Nanobody variants against UPF0145 protein MJ1413

The starting design was a nanobody that sat mainly against a helical surface of UPF0145 protein MJ1413 from Methanocaldococcus jannaschii. Every structure and every verdict on binding here came from prediction, not measurement.

Target sequence: MGGMITTTTPYIEGKKIIKYLGFVHGVASVYVTVKYYEDVKDAYERALRESEDTALIRMVDNAKKLGANAIIGINSNYAMVGEKGDMIMVGIYGTAVVVEEDG

Starting design: QVQLVESGGGMVQPGGSLRLSCAASGFTFDDYTMSWVRRAPGKGPEWVSYISSGGGDTLYADSVKGRFTISRDNAKNTLYLQMNSLKPEDTALYYCARFYLWGYEYDHWGQGTQVTVSS

A model of the two together, with the target as the first chain:
Amino acid sequence: MGGMITTTTPYIEGKKIIKYLGFVHGVASVYVTVKYYEDVKDAYERALRESEDTALIRMVDNAKKLGANAIIGINSNYAMVGEKGDMIMVGIYGTAVVVEEDG
Amino acid sequence: QVQLVESGGGMVQPGGSLRLSCAASGFTFDDYTMSWVRRAPGKGPEWVSYISSGGGDTLYADSVKGRFTISRDNAKNTLYLQMNSLKPEDTALYYCARFYLWGYEYDHWGQGTQVTVSS
Repeated sequence: MGGMITTTTPYIEGKKIIKYLGFVHGVASVYVTVKYYEDVKDAYERALRESEDTALIRMVDNAKKLGANAIIGINSNYAMVGEKGDMIMVGIYGTAVVVEEDG
Repeated sequence: QVQLVESGGGMVQPGGSLRLSCAASGFTFDDYTMSWVRRAPGKGPEWVSYISSGGGDTLYADSVKGRFTISRDNAKNTLYLQMNSLKPEDTALYYCARFYLWGYEYDHWGQGTQVTVSS
């Protein structure tokens, strides 16, 4: 991700946190679009992947604006929304930090 | 086998324009989000721009907003980057990359195409 360390853990082994820059998140929602002759399961998986990709990029961009070189404690939430349950909404969040080599 | 081949780089004066292309093969191109990433001399990789699988959503690094335009042609399995108003700080090796969801490394990328902006 262009030099941004991303992790679900609260620490990065071998690094120490020298600055806490705050909460960051990225949100995305994508319609599930079934292609001609496509298995519906594949359409849902593609929409989920795209939602996750978009949300992650948005979170990383927001963290870079804060001056972060890492995001720790990353977690995500998912929702099916829309009148027919045909939209996937994803929120990804974490704590933006600056880390450096430990020792 | 996933392959990404970048082209269209070159030497250009400040204020000039270039259009980069990336030919994709070995996967269903219109199923994936795609990015441009660049690496300036002596620096690590910098994300430049992203485009959704259908082409409807785009994002840009602040350093290129208003100057660069990402696009894709899913019928031709090709990703593009239109670069206008080029600056010396845009000098870098430009890669097209298939987005990698969770990690420190780009999953699949090409050999890159060199863009050099100099007086």

Residues are numbered sequentially along each chain, not by an antibody scheme. In the binder's CDR1 loop, Asp30 and Asp31 formed salt bridges with target Lys35. CDR2 lay along target Glu50, Thr54, Ile57 and Arg58, while CDR3 covered a partly hydrophobic patch including target Met1, Leu56 and Ile57.

The first step, p.Gly103Tyr, replaced a CDR3 glycine that only grazed target Met1. It ranked worse than the start. No reliable pose emerged, but the loop may have needed glycine's flexibility or lacked room for a ring.

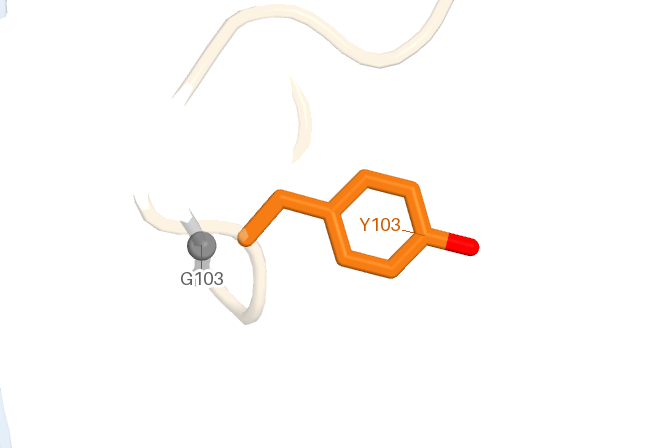
Close-up of p.Gly103Tyr, old side chain gray and new orange, with no target residue (blue elsewhere) near enough to draw. These views use one predicted model apiece and draw its polar contacts as dashes; the text follows the consensus of the predictions, so the two can differ.

Again from the start, p.Asp30Tyr put an aromatic ring in place of a CDR1 acid paired with target Lys35. The variant ranked worse. Its placement was uncertain, and losing the charge pair was the likely cost.

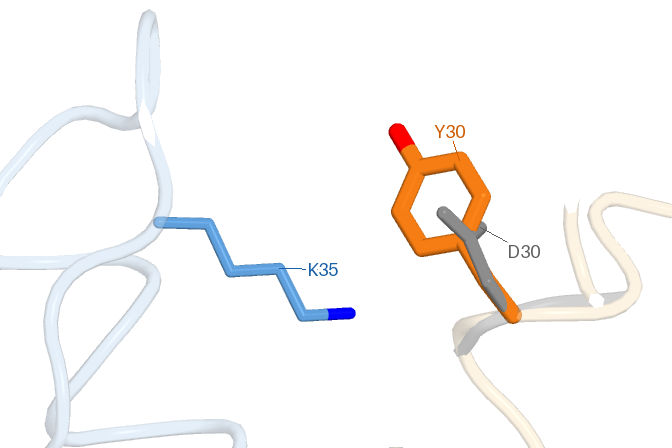
Close-up of p.Asp30Tyr with target Lys35, the old binder laid onto the new pose.

The mutation p.Asp30Glu lengthened that same partner of target Lys35 by one methylene group. This design ranked better and became the running best. The salt bridge persisted, so the longer acid perhaps met the lysine with more comfortable geometry.

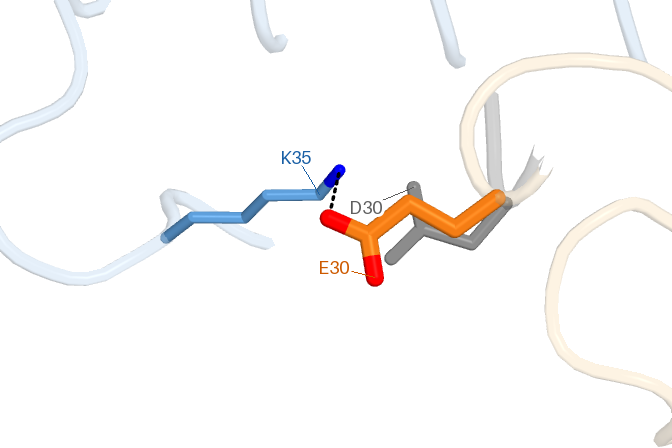
Close-up of p.Asp30Glu with target Lys35.

With Glu30 carried forward, the next step combined p.Tyr50Leu, p.Ser53Glu and p.Gly54Lys in CDR2. Binder Tyr50 had hydrogen-bonded to target Thr54 and rested against it and Ile57. Binder Ser53 had hydrogen-bonded to target Glu50, which Gly54 only brushed. The combination ranked far worse and could not be placed with confidence. Lost hydrogen bonds or repulsion between the new glutamate and target Glu50 could have been responsible, but no mutation was isolated.

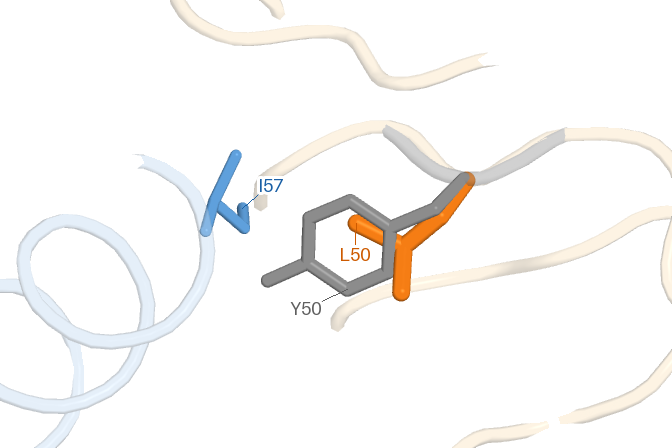
Close-up of p.Tyr50Leu with target Ile57, the old binder laid onto the new pose.

Together, p.Glu30Tyr and p.Gly54Thr changed the acid bridging to target Lys35 and the glycine skimming target Glu50. The pair ranked far worse than the running best, leaving no dependable pose. This agreed with the earlier tyrosine at position 30, although the branched threonine may have added strain of its own.

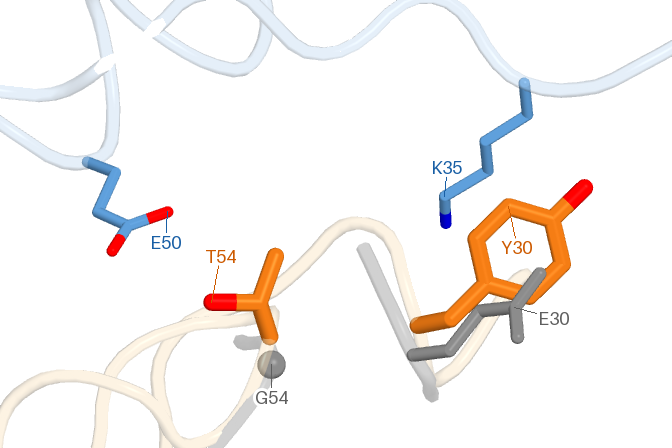
Close-up of p.Glu30Tyr and p.Gly54Thr with target Lys35 and Glu50.

In CDR3, p.Phe99Glu replaced a ring that lay against target Met1, Asp53 and Leu56. The result ranked far worse. Its contacts could not be trusted, but glutamate probably gave up hydrophobic packing while bringing a negative charge toward target Asp53.

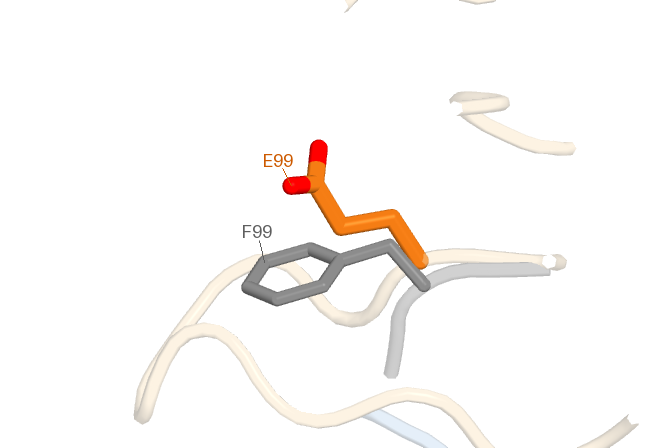
Close-up of p.Phe99Glu, the old binder laid onto the new pose, with no target residue near enough to draw.

Further along that loop, p.Glu105Ser exchanged an acid in marginal contact with target Met1 for a small neutral residue. It ranked far worse, and the prediction settled on no convincing arrangement. The slight original contact did not explain so large a drop.

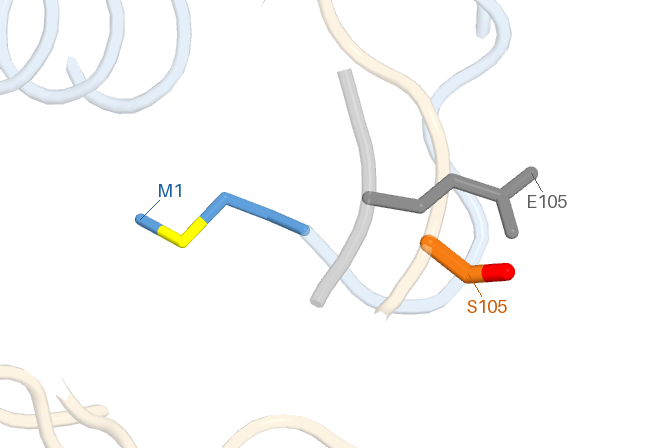
Close-up of p.Glu105Ser with target Met1.

The next step joined p.Gly54Ser, p.Leu59Ile and p.Leu101Thr. In CDR2, Gly54 had brushed target Glu50, and Leu59 had leaned on target Ile57 and Arg58. In CDR3, Leu101 had touched target Glu52 and Leu56. The trio ranked better, and all three mutations entered the running best. Binder Ser54 made no consistent contact, Ile59 lay against target Arg58, and Thr101 kept leucine's partners while adding target Asp53. A small polar side chain may have suited that acidic stretch, but the credit could not be divided.

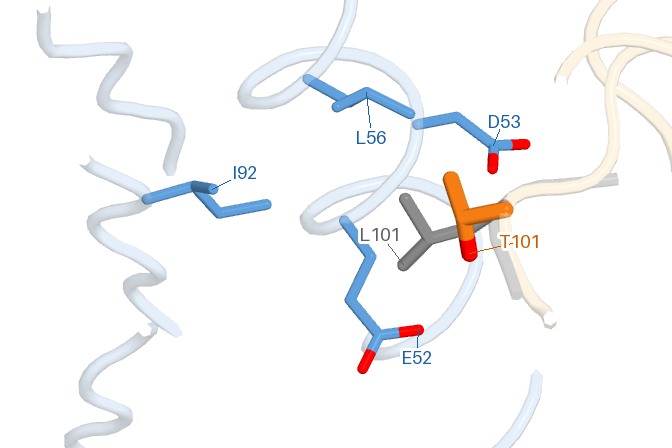
Close-up of p.Leu101Thr with target Glu52, Asp53, Leu56 and Ile92.

On this background, p.Tyr106Met swapped a CDR3 ring resting on target Met1 for a flexible chain. The ranking was essentially unchanged, so tyrosine stayed. Binder Met106 still touched target Met1, as Val37 now did, and binder Trp102 gained target Thr8 and Ile74. Meanwhile, binder Ile59 lost target Arg58 and Thr101 lost target Leu56. These shifts may have roughly cancelled.

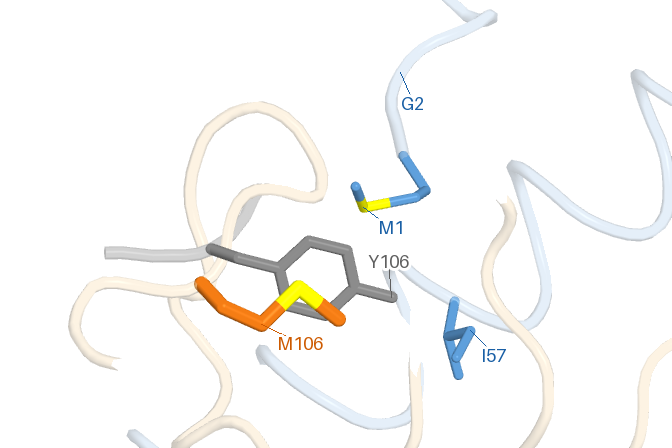
Close-up of p.Tyr106Met with target Met1, Gly2 and Ile57.

Another step combined p.Glu30Arg, p.Ser54Gly and p.Ile59Leu. Binder Glu30 had paired with target Lys35, Ser54 had lacked a regular partner, and Ile59 had touched target Arg58. This variant ranked far worse, with no credible pose. Since two of the mutations restored starting residues, the main suspect was arginine's positive charge facing the lysine, though it was not tested alone.

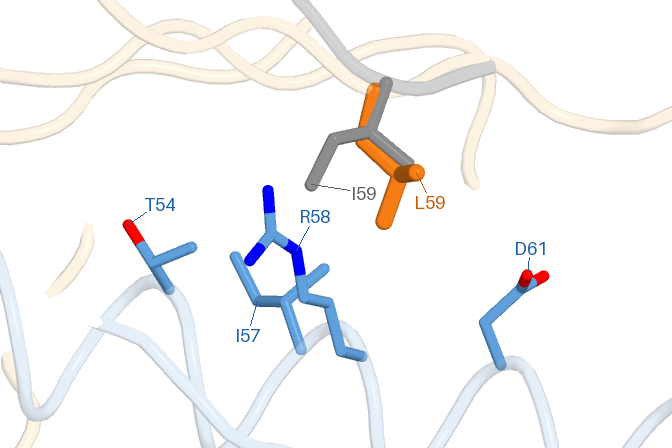
Close-up of p.Ile59Leu with target Thr54, Ile57, Arg58 and Asp61.

In CDR1, p.Thr33Gln altered a residue that sat against target Glu50 and Asp53 and hydrogen-bonded to the latter. Glutamine ranked far worse. The pose was unresolved, but the longer side chain plausibly overshot a close hydrogen-bonding partner.

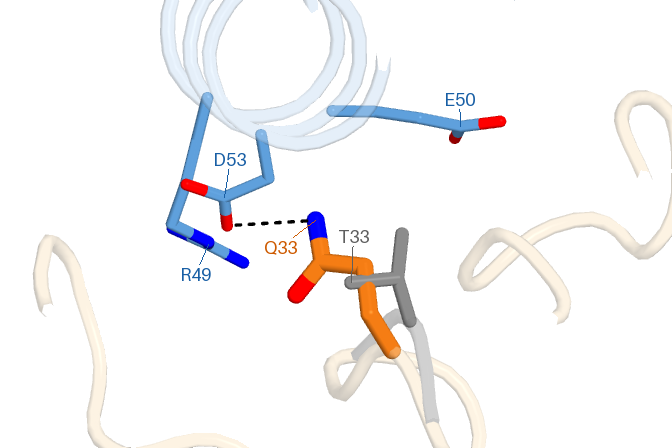
Close-up of p.Thr33Gln with target Arg49, Glu50 and Asp53.

At the same position, p.Thr33Ser removed a methyl group from the threonine facing target Glu50 and Asp53. Serine ranked better and joined the running best. It kept the hydrogen bond to target Asp53, while binder Ser52 and the backbone of Ser54 gained hydrogen bonds to target Glu50. Binder Asp31 lost its packing against target Arg46 and a backbone hydrogen bond with Arg49. Keeping the hydroxyl with less bulk may have let CDR2 settle closer to the helix.

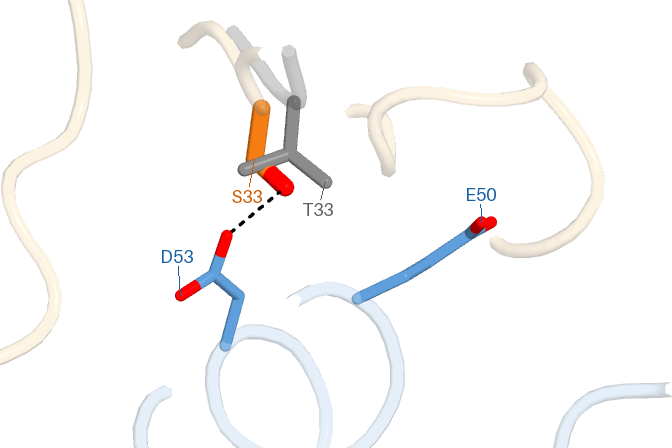
Close-up of p.Thr33Ser with target Glu50 and Asp53.

Next, p.Ile59His changed the CDR2 side chain then nestled against target Ile57 and Arg58. The design ranked far worse and had no trustworthy placement. A polar ring probably fitted those residues' hydrocarbon surfaces less well than isoleucine or leucine had.

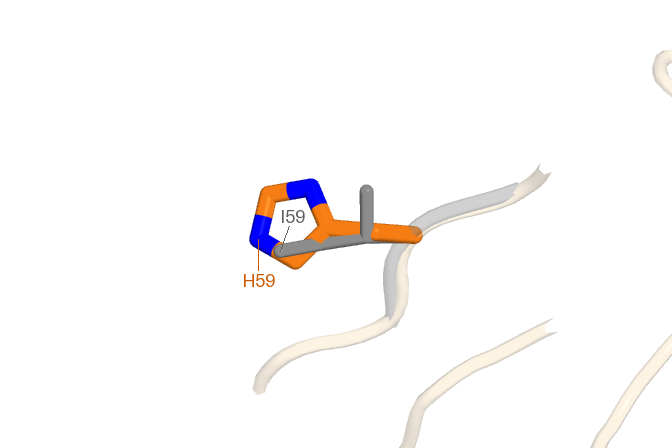
Close-up of p.Ile59His, the old binder laid onto the new pose, with no target residue near enough to draw.

Back in CDR3, p.Glu105Leu replaced an acid that had no lasting target contact. Leucine ranked worse and was not kept. It nevertheless packed against target Leu56 and Val60, and binder Tyr32, Pro45 and Trp47 also gained contacts. Binder Asp31 lost its salt bridge to target Lys35, and Ile59 slipped off target Ile57. Since serine had also lost ground here, glutamate may have mattered indirectly, through loop shape or overall charge.

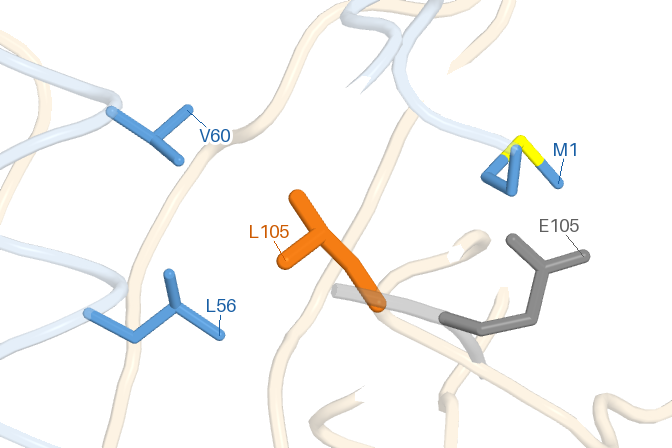
Close-up of p.Glu105Leu with target Met1, Leu56 and Val60.

The best design overall carried p.Asp30Glu, p.Thr33Ser, p.Gly54Ser, p.Leu59Ile and p.Leu101Thr. It ranked far better than the start, and its interface was predicted with moderate confidence.

Final design: QVQLVESGGGMVQPGGSLRLSCAASGFTFEDYSMSWVRRAPGKGPEWVSYISSSGGDTIYADSVKGRFTISRDNAKNTLYLQMNSLKPEDTALYYCARFYTWGYEYDHWGQGTQVTVSS

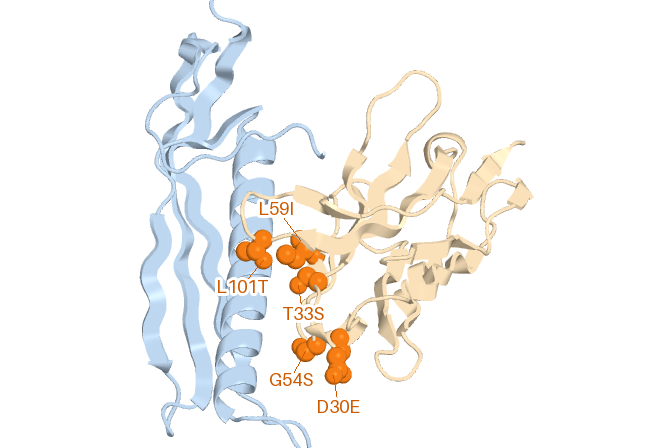
The whole final complex, target pale blue and binder pale orange, with side chains that differ from the start as orange spheres.

Against this target, the predictions favored an acid at binder position 30, preferably glutamate, to meet target Lys35. Small hydroxyl-bearing residues served the acidic part of the helix: binder Ser33 and Thr101 hydrogen-bonded to target Asp53, and serines 52 to 54 to target Glu50. Binder Tyr50, Phe99 and an aliphatic residue at 59 supplied packing around target Ile57. The preferences at binder positions 50, 53, 54 and 101 rested only on combined mutations, and 52 was never varied.

The predictions also favored keeping binder Gly103 and Glu105, despite their sparse contacts. They argued against an aromatic or positive residue at 30, a long side chain at 33, histidine at 59 and an acid at 99.